# Antibody mutations at an acidic site on ubiquitin-like protein 5

This site on ubiquitin-like protein 5 mixes exposed carboxylates with aromatic and other nonpolar side chains, mostly on loops. A binder that covers it has to compensate the acidic groups for the water they lose while also fitting the uneven surface beside them. The binder here is an antibody Fv, made of the variable domains of a heavy chain (HC) and a light chain (LC).

Target sequence: MIEVVCNDRLGKKVRVKCNQEDTIGDLKKLIAAQTGTRWEKIVLKKWYTIFKNHVSLGDYEIHDGMNLELYYL

Starting design: VH: QVQLVQSGAEVKKPGASVKVSCKASGYTEDFTINHWVRQAPGQGLEWMGRIIIIDGGTKYAPRLQDRVTMTRDTSTSTVYMELSSLRSEDTAVYYCARYDPELGLLYWGQGTTVTVSS VL: DVVMTQSPLSLPVTLGQPASISCKSSQSLVQSKGNFYLHWFQQRPGQSPRRLIYKVSNRDSGVPDRFSGSGSGTDFTLKISRVEAEDVGVYYCMQRLQGRGTFGQGTRLEIK

In silico complex, binder last:
Amino acid sequence: MIEVVCNDRLGKKVRVKCNQEDTIGDLKKLIAAQTGTRWEKIVLKKWYTIFKNHVSLGDYEIHDGMNLELYYL
Amino acid sequence: QVQLVQSGAEVKKPGASVKVSCKASGYTEDFTINHWVRQAPGQGLEWMGRIIIIDGGTKYAPRLQDRVTMTRDTSTSTVYMELSSLRSEDTAVYYCARYDPELGLLYWGQGTTVTVSS
Amino acid sequence: DVVMTQSPLSLPVTLGQPASISCKSSQSLVQSKGNFYLHWFQQRPGQSPRRLIYKVSNRDSGVPDRFSGSGSGTDFTLKISRVEAEDVGVYYCMQRLQGRGTFGQGTRLEIK
Repeated sequence: MIEVVCNDRLGKKVRVKCNQEDTIGDLKKLIAAQTGTRWEKIVLKKWYTIFKNHVSLGDYEIHDGMNLELYYL
Repeated sequence: QVQLVQSGAEVKKPGASVKVSCKASGYTEDFTINHWVRQAPGQGLEWMGRIIIIDGGTKYAPRLQDRVTMTRDTSTSTVYMELSSLRSEDTAVYYCARYDPELGLLYWGQGTTVTVSS
Repeated sequence: DVVMTQSPLSLPVTLGQPASISCKSSQSLVQSKGNFYLHWFQQRPGQSPRRLIYKVSNRDSGVPDRFSGSGSGTDFTLKISRVEAEDVGVYYCMQRLQGRGTFGQGTRLEIK
């Protein structure tokens, strides 16, 4: 169990408890549940990398307390 | 096709440092993770650490963390591993390996022989 | 540190016969959802290592289906259903729990 911090463009933080085995798509669904948005509208980034839905958090080396950038389509 | 080309063999004295380079060419995804693995003569593989290329974030094997530094130069698609305070036990072939999580592929360099002798 | 212990360390096998390599960890490799970050590597004589199996049982691209991996908790196995001459080399298991890696000692597979 890890916590990921997703920061939107307005500086609002969405904190999500998840597992390293979860995919980026799974994380988007958790964010969607907290924010009332559709998970398909969510983009997660760090620097120049747009994270792909099928890849696990662990495979991206996303660890506890890591900050991700949150965008809506 | 991604190719990893490492710098040439090195001979060092105890107490010196060595810096091995690993350059990627060909197709490369934006997010990759570079690992370093060494192998002493007649021995098994030892994971040394990894660097995340895009942000430079490192994680090292606890046995080596006081002596190893990994860096990257994104402009040349090159990563470096520097090992200081060399001992005879550091004599090994040093491999770089680059993981692409989107494709699920792991690429290996040809290895760099480092010999530490007095 | 997680210690990975392989057995046997030397494995002479007759061509066409099966081979089995065991790997045991000093602590459970289970992740929160029951998945395991346990991988198998092959190193042929004079070559760089290559990954054969990732996350216990998934074959890497280009790996023949005679190779299979299994296991859970602390006990993992690599099997070769029919050993071929090209399978000669050293096989390593590796764990990456919490992002740090540890290899087993290696198993040398030879044709007798």

All structures are computed, and every binding outcome is a prediction drawn from a modeled interface, not a measurement. Antibody residues carry HC or LC, and residues without a prefix belong to the target. Numbering is sequential along each chain and follows no antibody scheme.

At the start, CDR-L1 lies against N19, E21 and D22. HC R50 and LC R96 form salt bridges with E61, and LC K55 forms one with D59. CDR-H3 covers K52, D59 and Y60, while HC F31 and HC I54 reach the loop from W47 to F51. Each mutant is made from, and compared with, the best design so far, called the working design.

## HC I52D

HC I52D on the binder: predicted binding is down against the working design. HC I52, in CDR-H2, only grazes E61, and the aspartate makes no lasting target contact. Elsewhere, LC R96 gains packing against E61, but HC I54 leaves Y48 and HC E102 loses its backbone hydrogen bond to H54. A new carboxylate near E61 probably brings repulsion that unsettles the neighboring loops. The isoleucine stays.

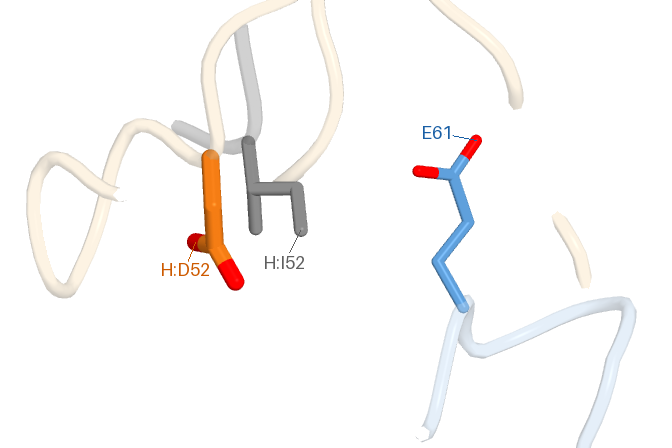
HC I52D near target E61, with the old side chain in gray, the new one in orange and the target in blue. Only one of the repeated predictions is pictured each time, with dashes for its possible hydrogen bonds; a bond that most other predictions lack is treated as absent in the text.

## LC Y37H

Benchmarked against the working design, the LC Y37H mutant ranks lower for predicted binding. The CDR-L1 tyrosine brushes Q20, E21, S56, G58 and D59, whereas the shorter histidine holds on to none of them. HC I33 picks up Y60, and HC I54 trades Y48 for K46. The larger ring may fill the space between two acidic parts of the site, where light contacts add up. The mutation is dropped.

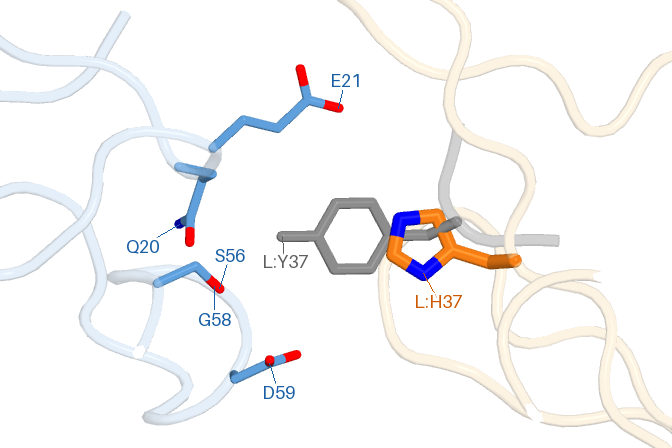
LC Y37H with target Q20, E21, S56, G58 and D59.

## HC R50A

The HC R50A mutant is predicted to bind far less tightly than the working design. The CDR-H2 arginine rests against E61 and pairs with its charge, and a methyl group can replace neither the reach nor the charge. The mutant has no reliable modeled pose, so its contacts are unknown, but the loss of that salt bridge is a likely cause. HC R50 is retained.

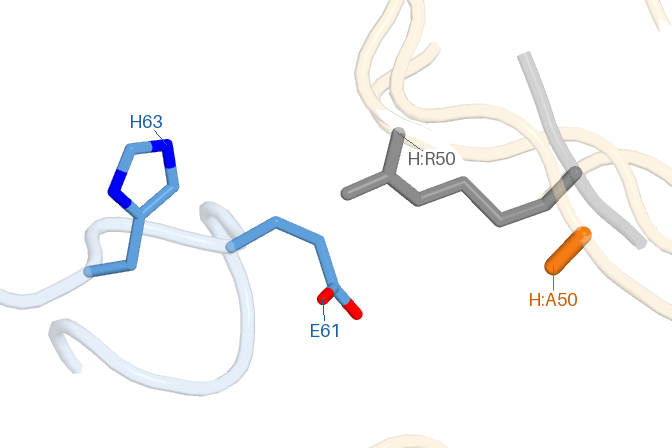
HC R50A with target E61 and H63.

## HC E102W

The expected consequence of HC E102W is greatly weakened binding. The CDR-H3 glutamate lies against K52 and Y60 and makes a backbone hydrogen bond to H54. With tryptophan, the antibody cannot be placed on the target with confidence. The indole may be too bulky for this space, and the acid may also suit the nearby K52, although no salt bridge is modeled. The glutamate stays.

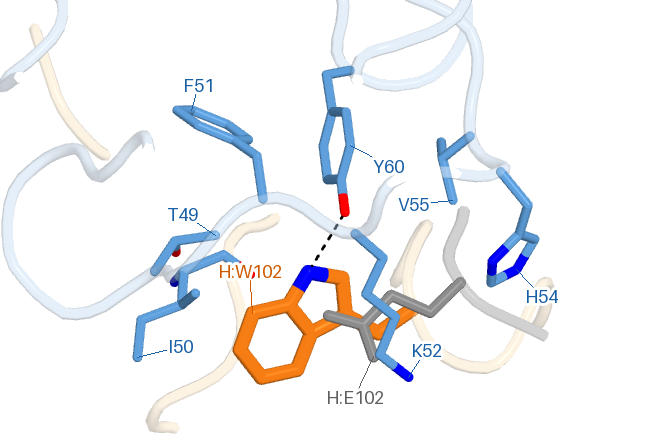
HC E102W among target residues including K52, H54, V55 and Y60.

## LC N35H

The sequence containing LC N35H is modeled to bind with about the same tightness. Asparagine and histidine both sit against E21 from this CDR-L1 position, so one polar side chain appears to stand in for the other. The working design keeps its asparagine.

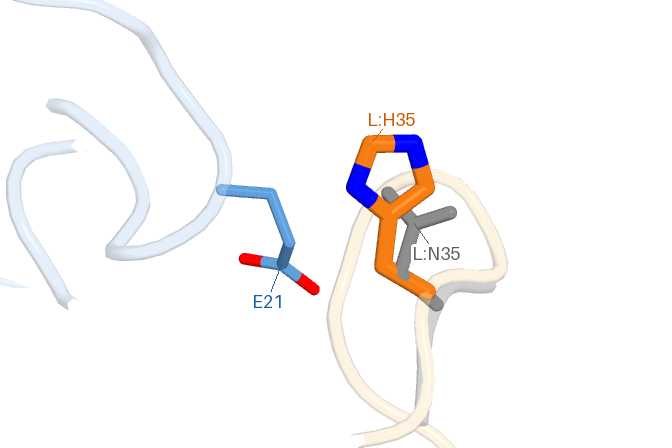
LC N35H beside target E21.

## HC F31P and LC Q31S

With HC F31P and LC Q31S on the binder, predicted binding is sharply down. Before the change, HC F31 contacts T49, F51 and Y60, and LC Q31 contacts E21. Afterward there is no dependable pose to inspect. Proline restricts the backbone and removes an amide hydrogen, which could distort CDR-H1, but this mutant alone cannot separate the two mutations. Neither is carried forward.

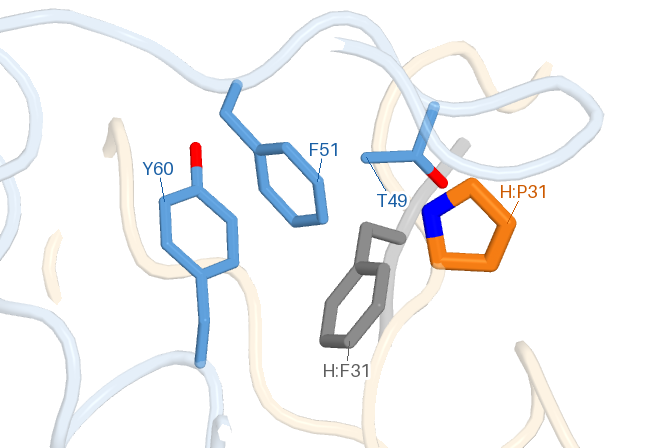
HC F31P with target T49, F51 and Y60.

## HC I33Y

Set against the working design, HC I33Y ranks far lower for computed binding. The CDR-H1 isoleucine packs against E61, as does HC R50. The tyrosine mutant yields no trustworthy arrangement of the complex. A plausible reading is that the long aromatic side chain crowds E61 and its arginine partners. HC I33 is kept.

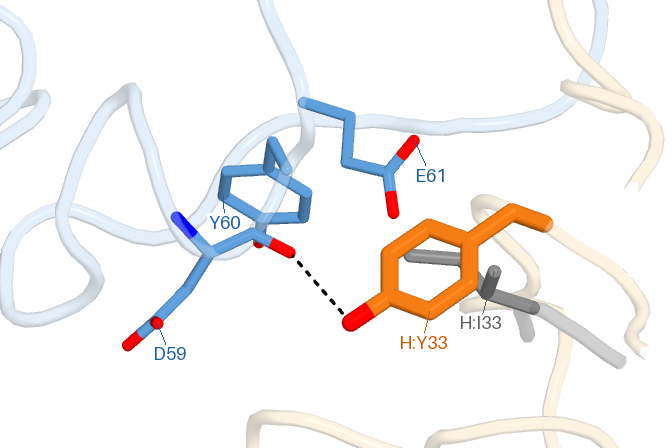
HC I33Y with target D59, Y60 and E61.

## HC F31S

The complex with the HC F31S mutant is predicted to be tighter than that with the working design. Phenylalanine touches T49, F51 and Y60, while serine keeps only Y60. Its neighbors adjust: HC I33 gains Y60, and HC I54 gains K46 and F51 as it leaves Y48. Removing the ring seems to let CDR-H2 settle onto F51, so a side chain with many contacts may still be in the way. This mutant becomes the working design.

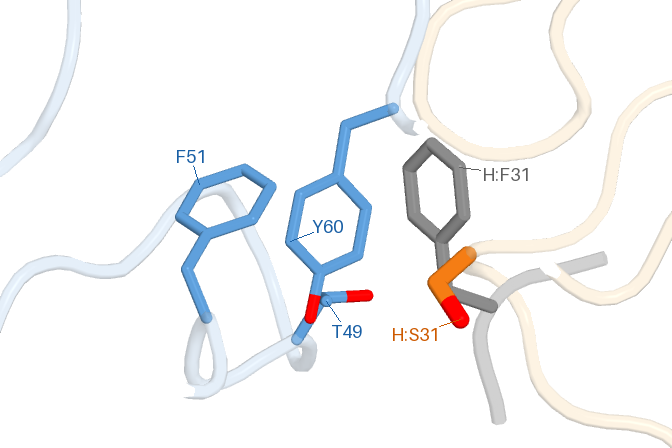
HC F31S with target T49, F51 and Y60.

## HC P101V

The predicted consequence of HC P101V is much weaker binding. The CDR-H3 proline sits on D59 and Y60. Valine keeps Y60 but contacts V55 in place of D59, and HC S31 loses its contact with Y60. The two side chains are similar in size, so the cost may come from giving up the ring that shapes the loop against the target's short helix. The proline stays.

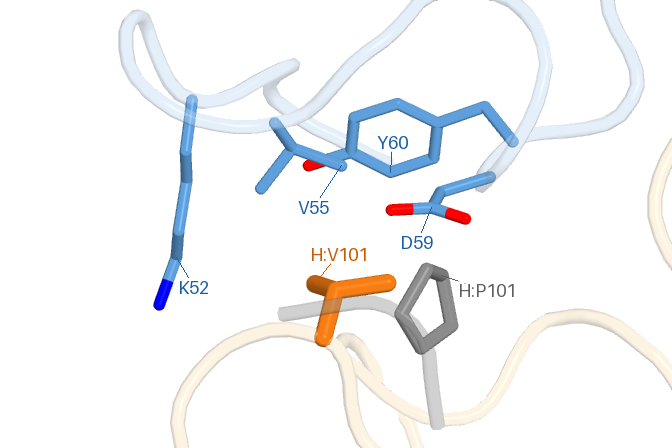
HC P101V with target K52, V55, D59 and Y60.

## HC R50Y and LC K33E

The sequence containing HC R50Y and LC K33E is expected to bind far more loosely. In the working design, HC R50 pairs with E61, while LC K33 forms salt bridges with D22 and D26 and meets E21 through packing and a backbone hydrogen bond. The mutant's pose is too uncertain to interpret. It removes two positive charges and puts an acid where the target is already acidic, and either mutation could account for the drop. Both are discarded.

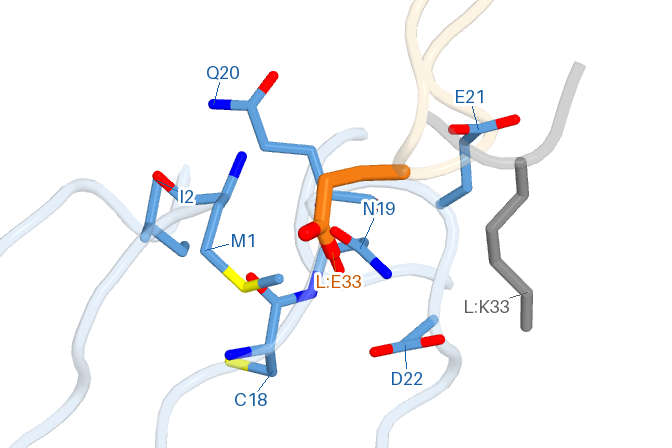
LC K33E, with the mutant laid onto the earlier design's pose, near target residues including N19, Q20, E21 and D22.

## HC Y99L and LC R96Y

HC Y99L and LC R96Y on the binder: computed binding is far down. HC Y99 in CDR-H3 lies against D59, and LC R96 in CDR-L3 forms a salt bridge with E61. No credible pose emerges for the mutant. The loss of a flat ring beside D59, the loss of a charge beside E61, or the two together could be responsible. The working design is unchanged.

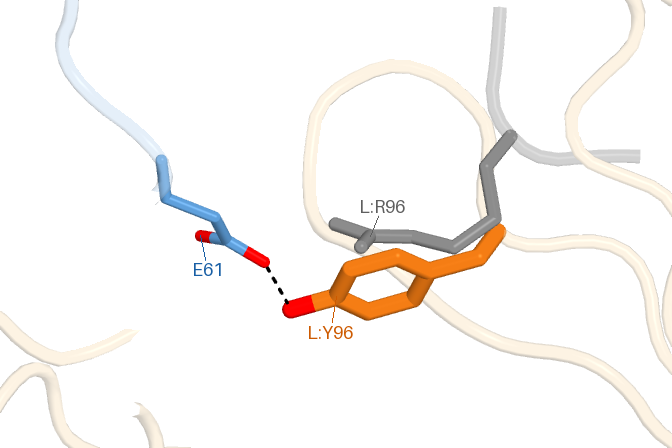
LC R96Y beside target E61.

## HC I54Y and HC Y99F

Compared with the working design, the mutant with HC I54Y and HC Y99F ranks higher for predicted binding. HC I54 contacts K46, T49 and F51. The tyrosine keeps K46 and F51, loses T49 in this model, reaches M66 and hydrogen bonds to the backbone of Y60. HC F99 packs against D59 as its predecessor does.

The longer reach at HC 54 may help, and so may shedding a hydroxyl with no modeled target hydrogen bond at HC 99. The gain belongs to the pair, and both mutations enter the working design.

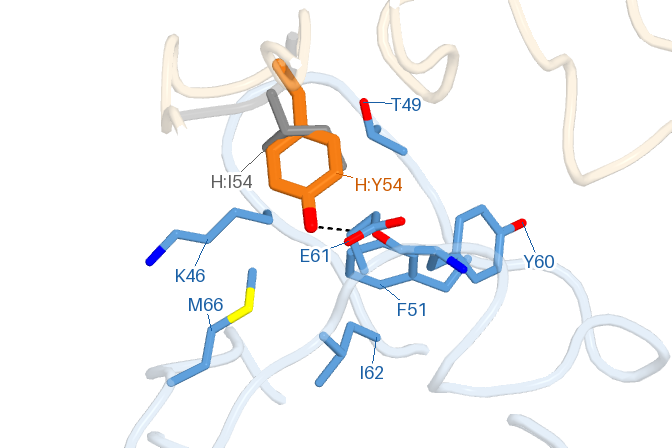
HC I54Y among target residues including K46, T49, F51, Y60 and M66.

## HC G104Q

The HC G104Q mutant is modeled to bind more tightly than the working design. Glycine at this CDR-H3 position has no stable contact with the target, whereas glutamine hydrogen bonds to D59. An amide is a good neutral donor for a carboxylate, and the added bond probably helps satisfy an acid that HC F99 and HC P101 partly cover. The mutation is carried forward.

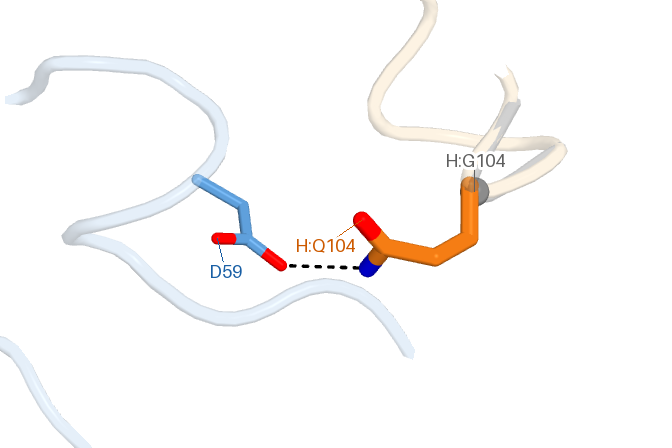
HC G104Q beside target D59.

## HC P101R

The computed consequence of HC P101R is severely weakened binding. The proline that rests on D59 and Y60 is gone, and the mutant has no well-defined placement on the target. A positive charge might seem to suit the nearby acids, but valine and arginine both fare badly here despite their different chemistry. That points to a need for proline's compact shape and backbone constraint. HC P101 is kept.

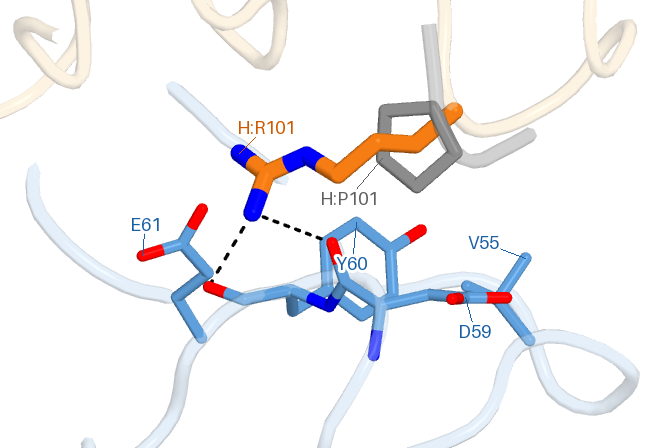
HC P101R with target V55, D59, Y60 and E61.

## LC Q31S

The sequence containing LC Q31S binds with roughly unchanged predicted tightness. Serine keeps the packing against E21 and adds a hydrogen bond to it, and LC Y37 also gains one to E21. In exchange, LC S32 loses its hydrogen bonds to N19 and E21, so the network appears to rearrange without net benefit. This makes HC F31P the likelier cause of the earlier double mutant's drop, although the background has since changed. LC Q31 stays.

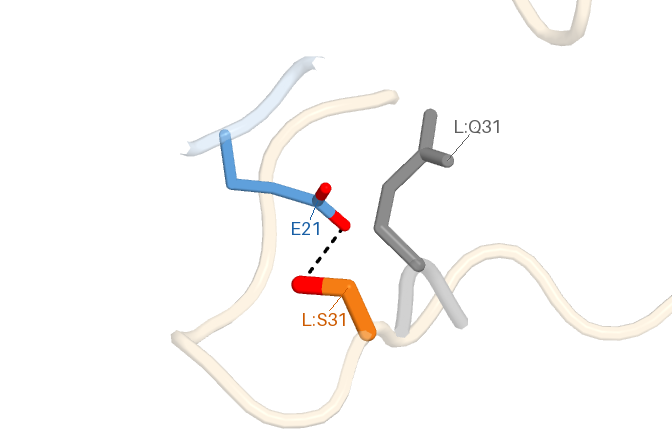
LC Q31S beside target E21.

## HC N34L and HC Y54V

With HC N34L and HC Y54V on the binder, expected binding is down. Neither residue at HC 34 holds a target contact. HC Y54, which in the current working design touches K46, T49, F51 and M66 and bonds to the Y60 backbone, gives way to a valine that meets W47 and Y48 instead. LC S32 and LC N35 lose hydrogen bonds to E21, while LC Y37 gains one to the Q20 backbone.

Valine may be too short to reach F51, or leucine may disturb the antibody from within. Neither mutation is kept.

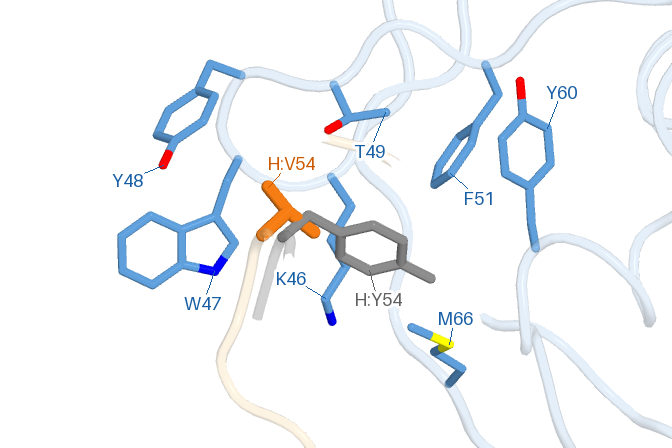
HC Y54V with target K46, W47, Y48, T49, F51, Y60 and M66.

## HC T32S and HC Y54I

Benchmarked against the working design, the mutant with HC T32S and HC Y54I ranks about equally for predicted binding. HC 32 has no persistent target contact either way. Isoleucine at HC 54 retains K46, T49 and F51 but gives up M66 and the bond to the Y60 backbone. Unless HC T32S compensates, those extra tyrosine contacts seem to add little, which cautions against crediting HC I54Y alone for the earlier gain. The working design stands.

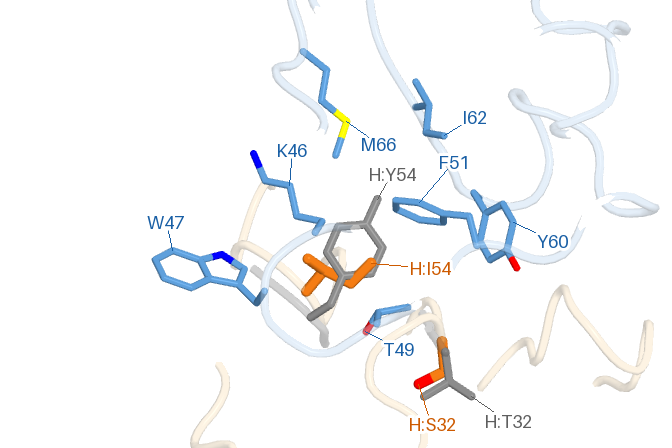
HC Y54I and HC T32S with target residues including K46, T49, F51, Y60 and M66.

## LC R96Y

The complex with the LC R96Y mutant is predicted to be about as tight as that with the working design. Tyrosine replaces the salt bridge to E61 with a hydrogen bond and packing, which may suffice because HC R50 still supplies a positive charge. Suspicion for the earlier drop with this mutation therefore shifts to HC Y99L or to the combination, though the backgrounds differ. LC R96 is retained.

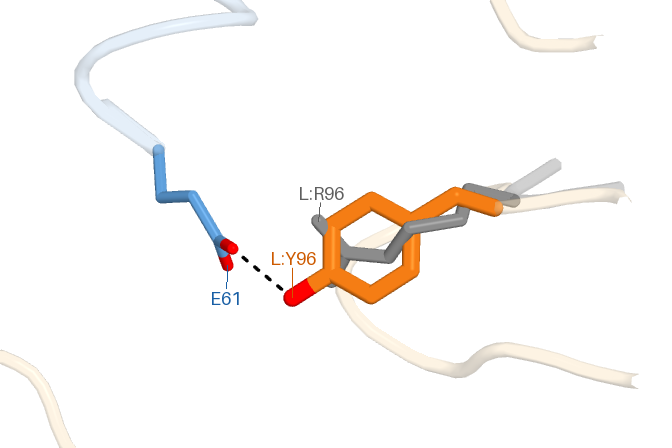
LC R96Y with target E61.

## The resulting design

The best design of the series carries HC F31S, HC I54Y, HC Y99F and HC G104Q, with the LC unchanged. It ranks far above the start for predicted binding, and its interface is modeled with confidence.

Final sequence: VH: QVQLVQSGAEVKKPGASVKVSCKASGYTEDSTINHWVRQAPGQGLEWMGRIIIYDGGTKYAPRLQDRVTMTRDTSTSTVYMELSSLRSEDTAVYYCARFDPELQLLYWGQGTTVTVSS VL: DVVMTQSPLSLPVTLGQPASISCKSSQSLVQSKGNFYLHWFQQRPGQSPRRLIYKVSNRDSGVPDRFSGSGSGTDFTLKISRVEAEDVGVYYCMQRLQGRGTFGQGTRLEIK

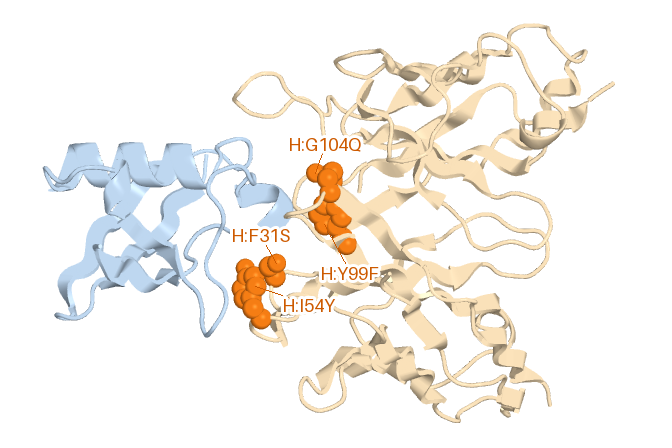
The whole final complex, with the target in pale blue, the binder in pale orange and the side chains that differ from the start as orange spheres.

## What this target wants from a binder

The predictions favor positive charges and hydrogen bond donors around the target's acids. E61 takes an arginine at HC 50, flanked by isoleucines at HC 33 and HC 52, with either arginine or tyrosine at LC 96. D59 takes LC K55, a glutamine at HC 104 and probably an aromatic ring at HC 99. In CDR-L1, LC K33 pairs with D22 and D26, and polar residues surround E21, with some latitude at LC 31 and LC 35. Tyrosine is preferred to histidine at LC 37.

Around Y60 and F51, the models favor a close fit: a small serine at HC 31, proline at HC 101, glutamate at HC 102, and a side chain at HC 54 that reaches K46 and F51, as tyrosine and isoleucine do. They argue against removing HC R50, replacing HC P101, putting large aromatics at HC 33 or HC 102, and adding an acid at HC 52. On the less direct evidence of double mutants, they also disfavor an acid at LC 33, proline at HC 31 and leucine at HC 99.